# Fitting a nanobody to a DUF7716 protein

A protein surface that mixes carboxylates with aromatic and aliphatic side chains poses an awkward chemical problem. Covering the oily groups releases water and can favor binding, but covering a charge is costly unless something replaces the water around it. A nanobody's loops have to handle both at once on this target, a DUF7716 domain-containing protein from Eubacteriales.

The target sequence is: MELRKATTLREIFGYIRELYLTSGETAVYLDNGWCVYSADESLGLDSVCYADVYPDIDDDDNEIPSPFVTEHGLCLYATDENIQDTITGCLHQKSNASEEEMLQALEYYIENDTFMVLNP

The starting nanobody is: QVQLQESGGGLVQPGGSLRLSCTASESISSRAIMGWYRQISGKERELVARISGNGINTDYSDSVKGRFTITRDNTKNTVYLQMNSLKRGDTAVYYCNAWSTGRGRVLDIWGQGTQVTVSS

Predicted structure:
């Protein structure tokens, strides 16, 4: 995962799909330590977003964002595990799952803490 | 190791009803997708119904929509398939499946199957 580079969810989903298909599920989870950030609280597939490190946590359980996230006024959208679980879940159910289905499944996963059932 | 046990199969007349049950030998993650598949003699195993971990999101094959209902009771580690308006074409071995994924862990387990025969 390239950090602090302007990207989209479509590109991130495509990156994870390719990694899954060429190297398997274990390889997907080995590329970790990142979250997706955006200036907006909601994202479409082609909205601008960034990968960067997890925020630090202080002694009062306050999140301390990276300098890049703070400087660019970004908010955390999703963790690496949110995306990794979602994409692997979609591809297990439907090997040709679309990016639109992946976004719907990601939002479902974040809201419900469970996998969205896809239609074949 | 978790095991799935199907029950409730048998012989029924066309237009009749059966309720299948599938019980896990241990607690399964409430995030796991559970489902019913069937194998009609001489055909590949096919999806019948799937249900999300929280019991709300479902998917049915077109051949059973409106006739079959999948439900789930996580307190009993059990998934059910209510089969109404049975047709001779529903004759098959019915298999239960439980599936989940996560960092360092994949769950994909199948039951041994239960025979459903629709005959006059």
């Amino acid at each position: 995962m390239e950090l602090r580079k302007a990207t989209t969810l479509r590109e991130i989903f495509g990156y994870i799909r390719e990694l899954y298909l060429t190297s398997g599920e274990t390889a997907v989870y080995l590329d970790n330590g990142w979250c997706v950030y955006s200036a907006d609280e909601s994202l479409g597939l082609d909205s601008v977003c960034y990968a960067d490190v997890y925020p630090d946590i202080d002694d009062d359980d306050n999140e301390i964002p990276s300098p890049f996230v703070t400087e660019h006024g970004l908010c955390l959208y999703a963790t690496d595990e949110n995306i990794q679980d979602t994409i692997t879940g979609c591809l297990h159910q439907k090997s040709n799952a679309s990016e639109e289905e992946m976004l719907q499944a990601l939002e479902y996963y974040i809201e419900n803490d469970t996998f969205m059932v896809l239609n074949p | 190791q978790v095991q799935l046990q199907e029950s409730g199969g048998g012989l029924v007349q066309p237009g009749g009803s059966l309720r299948l049950s599938c019980t896990a030998s241990e607690s399964i993650s409430s995030r796991a997708i559970m489902g019913w598949y069937r194998q009609i003699s001489g055909k590949e195993r096919e999806l019948v119904a799937r249900i999300s971990g929280n019991g709300i999101n479902t998917d049915y094959s077109d051949s059973v929509k409106g006739r079959f209902t999948i439900t789930r009771d996580n307190t009993k580690n059990t998934v059910y398939l209510q089969m109404n308006s049975l047709k001779r074409g529903d004759t098959a071995v019915y298999y239960c499946n439980a599936w989940s994924t996560g960092r360092g862990r994949v769950l994909d387990i199948w039951g041994q199957g239960t025979q459903v025969t629709v005959s006059s």

Residues are numbered sequentially along each chain, without an antibody numbering scheme. Every structure here, and every gain, loss or tie, is a computed estimate rather than a measurement. Each mutant is built from the best design so far and compared with it.

## The CDR2 and CDR3 loops

What happens when the nanobody's CDR2 changes arginine 50 to glutamate and aspartate 59 to threonine? Predicted binding is weaker. Neither the starting design nor this mutant can be placed reliably on the target, so contacts offer no explanation.

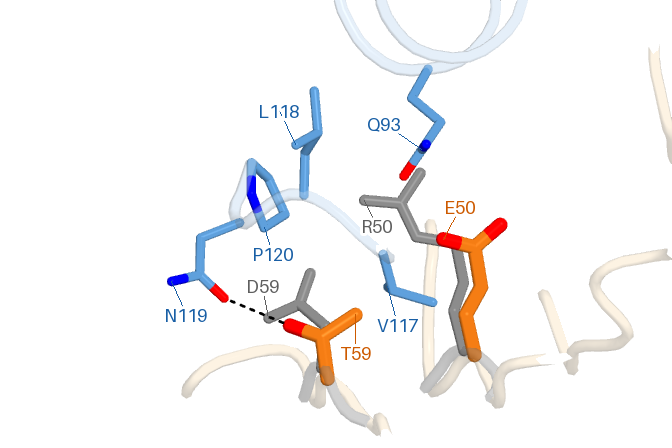
Arginine 50 to glutamate and aspartate 59 to threonine near the target's Gln93, Val117 and Asn119, with old side chains in gray, new ones in orange and target residues in blue. The close-ups each come from a single predicted structure, whose polar contacts are dashed; the text follows the consensus of the predictions, so the two can differ.

How about isoleucine 51 to phenylalanine, also in CDR2? The calculation disfavors it. A branched side chain becomes a larger, flat ring, but the binding position remains uncertain and so does the cause.

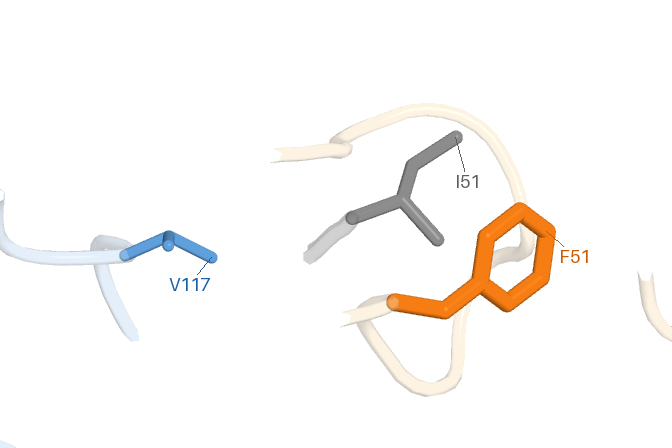
Isoleucine 51 to phenylalanine, with the target's Val117.

Does arginine 103 to histidine, in CDR3, make a difference? The prediction is about level. Trading a long cation for a mostly neutral ring leaves the complex unresolved, and the starting design stays.

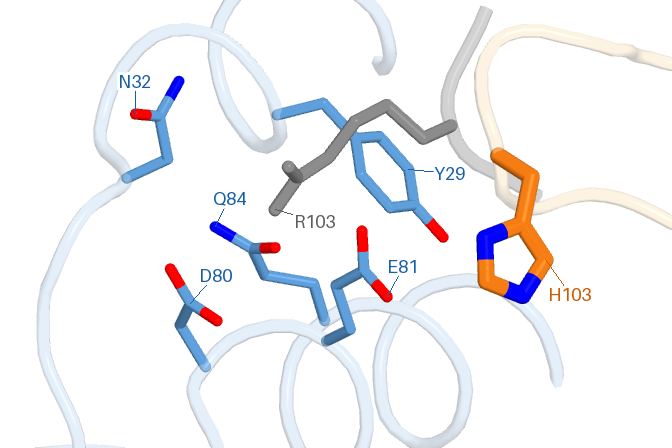
Arginine 103 to histidine, with the target's Tyr29, Glu81 and Gln84.

What about aspartate 59 to valine with tryptophan 99 to valine? This mutant comes out behind in the prediction. CDR2 loses a charge and CDR3 a large ring, and with no dependable model neither swap can be singled out.

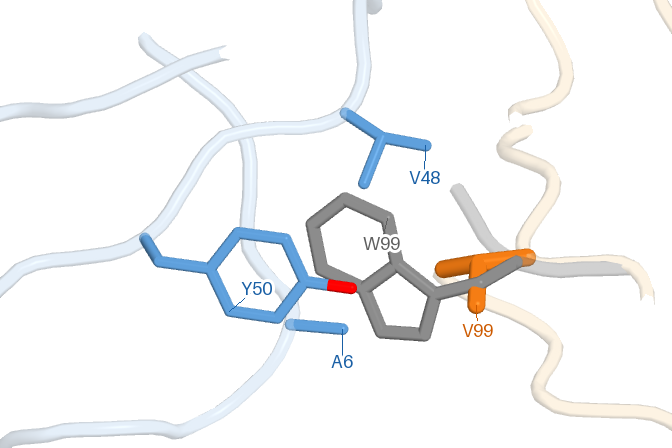
Tryptophan 99 to valine, with the old binder laid onto the new pose near the target's Ala6, Val48 and Tyr50.

Can CDR3 take tryptophan 99 to serine and aspartate 108 to threonine? Again predicted binding is weaker. Both positions become small hydroxyl residues, and there are still no trustworthy contacts to interpret.

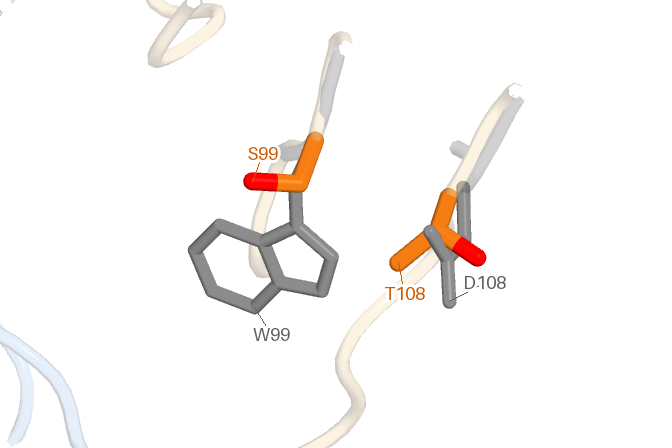
Tryptophan 99 to serine and aspartate 108 to threonine, with the old binder laid onto the new pose and no target residue close enough to draw.

## The loops around the target's acidic residues

What follows from arginine 31 to glycine in CDR1 and asparagine 57 to methionine in CDR2? The pair is disfavored by the calculation. It removes a charge and an amide, but with the placement still in doubt the reason is unknown. The starting sequence remains the best design so far.

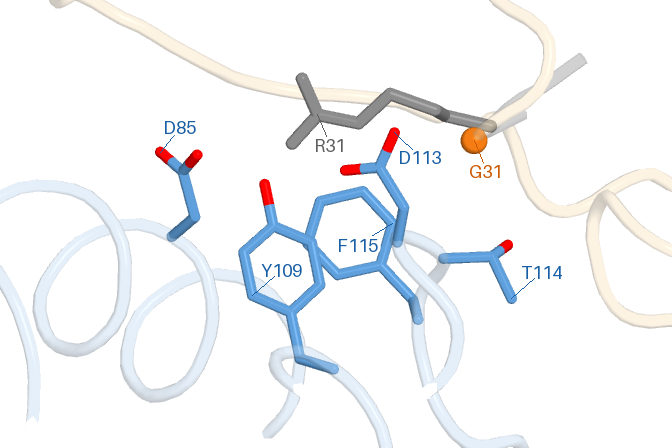
Arginine 31 to glycine, with the target's Asp85, Tyr109 and Asp113.

And glycine 102 to threonine, in CDR3? Predicted binding is stronger, and the swap is kept. The nanobody now has a credible position on the target, although Thr102 only grazes the target's Asp85. So faint a contact explains little; threonine may instead help by restricting the loop's shape.

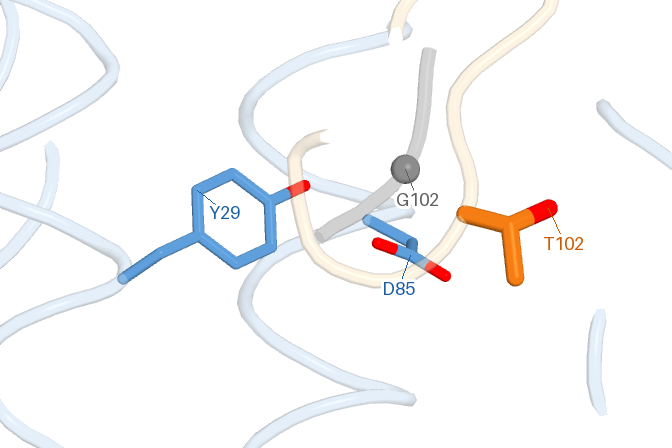
Glycine 102 to threonine, with the target's Tyr29 and Asp85.

What if arginine 31 to histidine is combined with threonine 102 to arginine? The mutant comes out far ahead in the prediction, and both swaps carry forward. Arg31 had formed salt bridges with the target's Asp85 and Asp113. His31 gives these up, but keeps the contacts with the target's Tyr109 and the backbone hydrogen bond to Thr114. It also lies against the target's Phe115 and hydrogen bonds to the Asp113 backbone.

Meanwhile the nanobody's Arg102 takes over the salt bridge to Asp113. A ring beside the aromatics and a cation beside the acid seem a good division of labor, though the credit cannot be split.

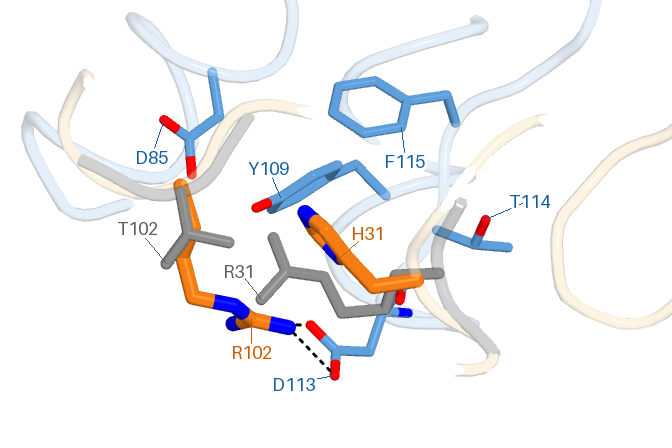
Arginine 31 to histidine and threonine 102 to arginine, with the target's Asp85, Tyr109, Asp113 and Phe115.

What does arginine 102 to glycine do on its own? Predicted binding is much weaker. The salt bridge to the target's Asp113 disappears, and glycine only brushes Tyr29 and Asp85. Elsewhere, the nanobody's Arg103 loses its backbone hydrogen bond to Asp85, while Arg50 trades packing on the target's Val117 for a hydrogen bond to the Leu118 backbone. Arg102 stays, and probably supplies both a charge partner and some control of the loop.

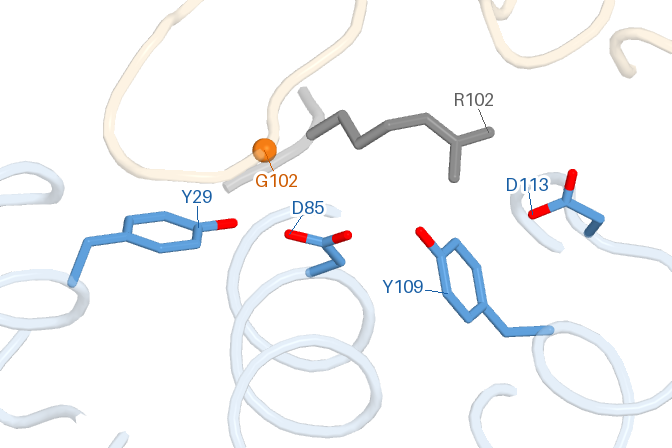
Arginine 102 to glycine, with the target's Tyr29, Asp85, Tyr109 and Asp113.

Is there room for isoleucine 51 to tryptophan and arginine 103 to tryptophan? The calculation strongly disfavors them, and the complex is no longer reliably placed. Ile51 had only skimmed the target's Val117, while Arg103 lay against Glu81, formed a salt bridge with it and bonded through its backbone to Asp85. Either bulky ring could be the trouble.

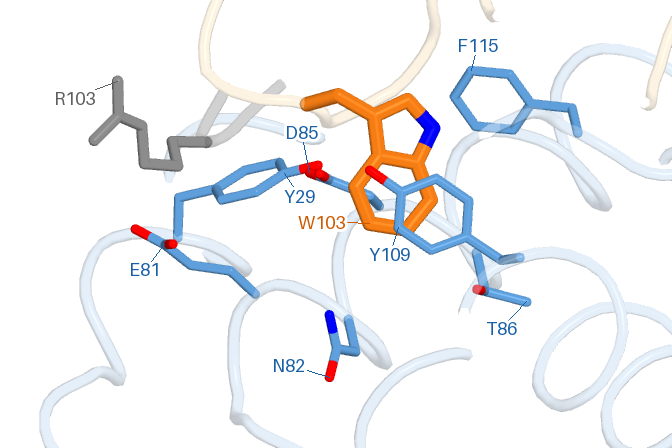
Arginine 103 to tryptophan, with the variant laid onto the earlier design's pose near the target's Tyr29, Glu81 and Asp85.

How does glycine 104 to aspartate fare in CDR3? It falls far behind in the prediction, again with no dependable binding position. Gly104 sits just within reach of the target's Glu25, Tyr29 and Asp85. A carboxylate here would plausibly be repelled by the two acids, and the loop may also need glycine's flexibility.

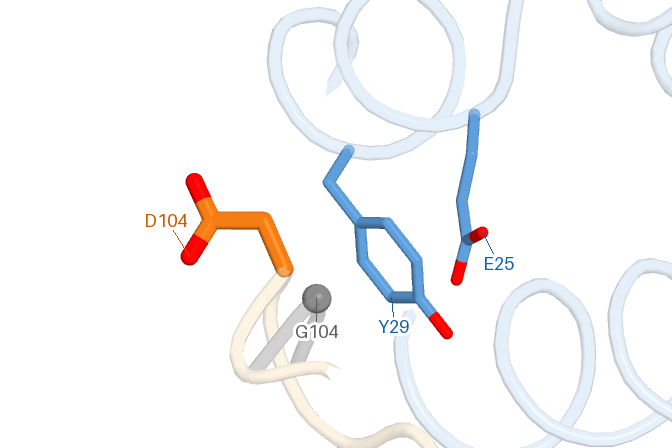
Glycine 104 to aspartate, with the target's Glu25 and Tyr29.

## CDR2 and the target's C-terminal tail

What comes of isoleucine 56 to glycine with aspartate 59 to serine? The calculation favors the pair, which joins the best design so far. Ile56 had no consistent contact, and Gly56 lightly meets the target's Tyr108. Asp59 simply rested against the target's Asn119, whereas Ser59 hydrogen bonds to that residue and to the Leu118 backbone, and packs against Val117. A small hydroxyl can donate as well as accept hydrogen bonds, which may suit this tail, but neither swap is tested alone.

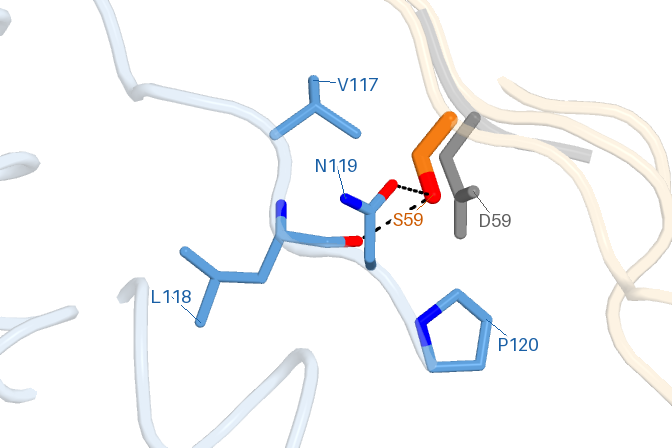
Aspartate 59 to serine, with the target's Val117, Leu118 and Asn119.

## CDR3 against the helices

Can one aromatic stand in for another, with tryptophan 99 to tyrosine? Predicted binding is far weaker, and the model loses its confident placement. Trp99 covers the target's Thr88, Gly89, His92 and Phe115, and hydrogen bonds to His92. Tyrosine's single ring probably cannot span the same patch.

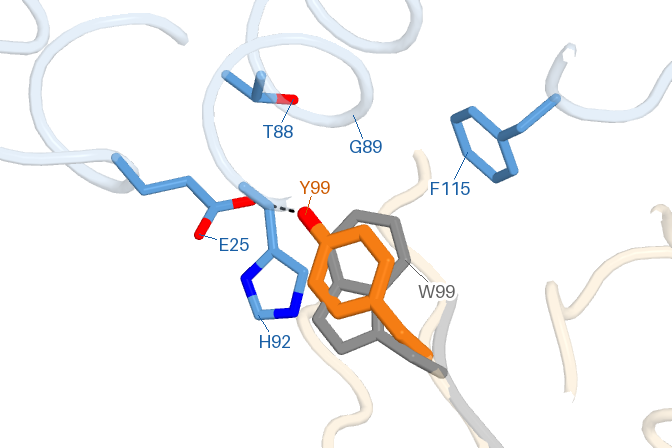
Tryptophan 99 to tyrosine, with the target's Thr88, Gly89, His92 and Phe115.

What is the effect of arginine 103 to glycine? It comes out ahead in the prediction and is kept. The packing and salt bridge with the target's Glu81 vanish, but the backbone hydrogen bond to Asp85 survives, and the nanobody's Thr101 now presses against Asp85 too. The backbone seems to matter more than the charge here, and glycine may let the loop settle closer.

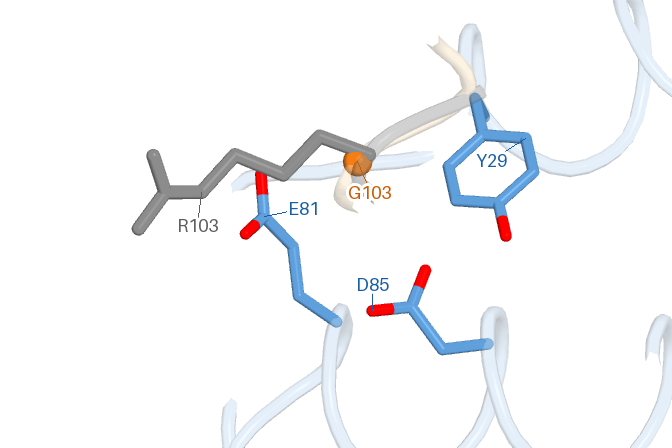
Arginine 103 to glycine, with the target's Tyr29, Glu81 and Asp85.

What about threonine 101 to glycine in the same loop? Predicted binding is weaker, so threonine stays. Thr101 hydrogen bonds to the target's Glu25 and nestles against Asp85, Thr88 and Phe115, while glycine manages only glancing contacts. The nanobody's Arg102 gains contacts with Tyr109 and Phe115, but His31 stops packing on those rings and Trp99 loses Thr88. Threonine appears to support its neighbors as well as making its own contacts.

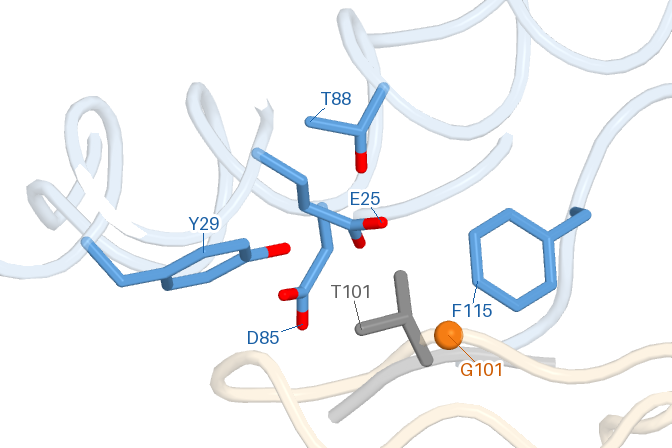
Threonine 101 to glycine, with the target's Glu25, Asp85, Thr88 and Phe115.

Does tryptophan 99 to tyrosine behave differently with Gly103 in place? It is again strongly disfavored by the calculation. Tyr99 holds no lasting contact with the target. The nanobody's His31 also loses its bond to the Asp113 backbone, and Thr101 its packing on Asp85 and Thr88. Trp99 has no hydrogen bond to the target's His92 in this background, which suggests that its broad ring is what counts.

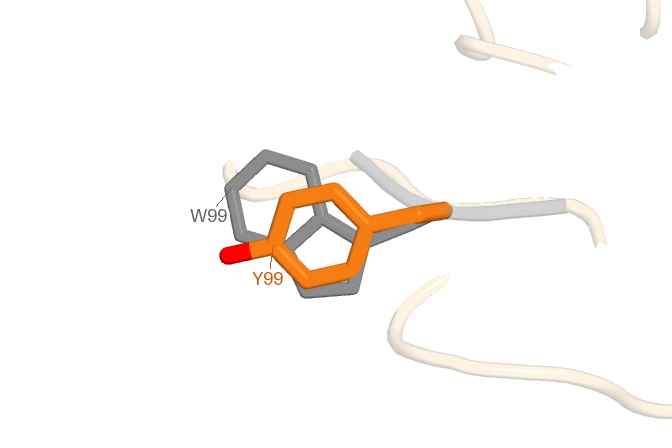
Tryptophan 99 to tyrosine, with the old binder laid onto the new pose and no target residue close enough to draw.

## The interface as a whole

The best design overall carries His31, Gly56, Ser59, Arg102 and Gly103. It comes out far ahead of the start in the prediction, with a confidently modelled interface.

Its sequence is: QVQLQESGGGLVQPGGSLRLSCTASESISSHAIMGWYRQISGKERELVARISGNGGNTSYSDSVKGRFTITRDNTKNTVYLQMNSLKRGDTAVYYCNAWSTRGGRVLDIWGQGTQVTVSS

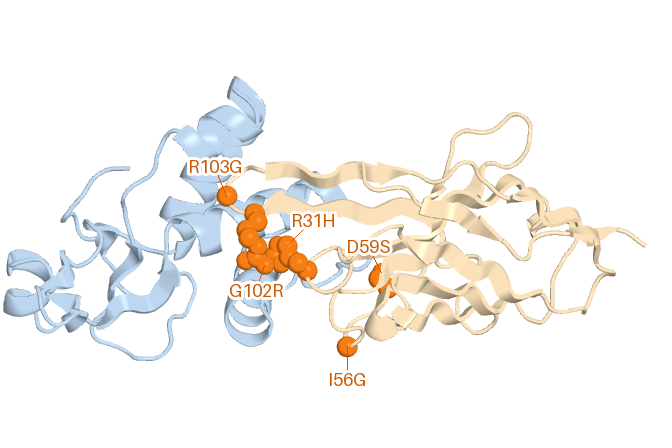
The whole final complex, with the target in pale blue, the binder in pale orange and side chains that differ from the start as orange spheres.

In CDR3, the predictions favor tryptophan at 99 over the target's Thr88, Gly89, His92 and Phe115, threonine at 101 beside Glu25, arginine at 102 paired with Asp113, and glycine at 103 with its backbone bonded to Asp85. In CDR1, His31 and Ile33 also meet the target's Phe115. In CDR2, Ser52 and Asn54 hydrogen bond to the target's Tyr108, while Arg50, Asn57 and Ser59 gather around Val117. The support for histidine at 31 and a small hydroxyl at 59 comes only from paired swaps, and several of the other CDR1 and CDR2 contacts are never tested.

The predictions argue against shrinking the ring at 99, stripping the side chain from 101 or 102, placing an acid at 104, or putting an aromatic ring at 51. They favor a binder that covers the target's nonpolar patch, follows its tail with hydrogen bonds and offers a positive charge to Asp113, without needing one for every acid.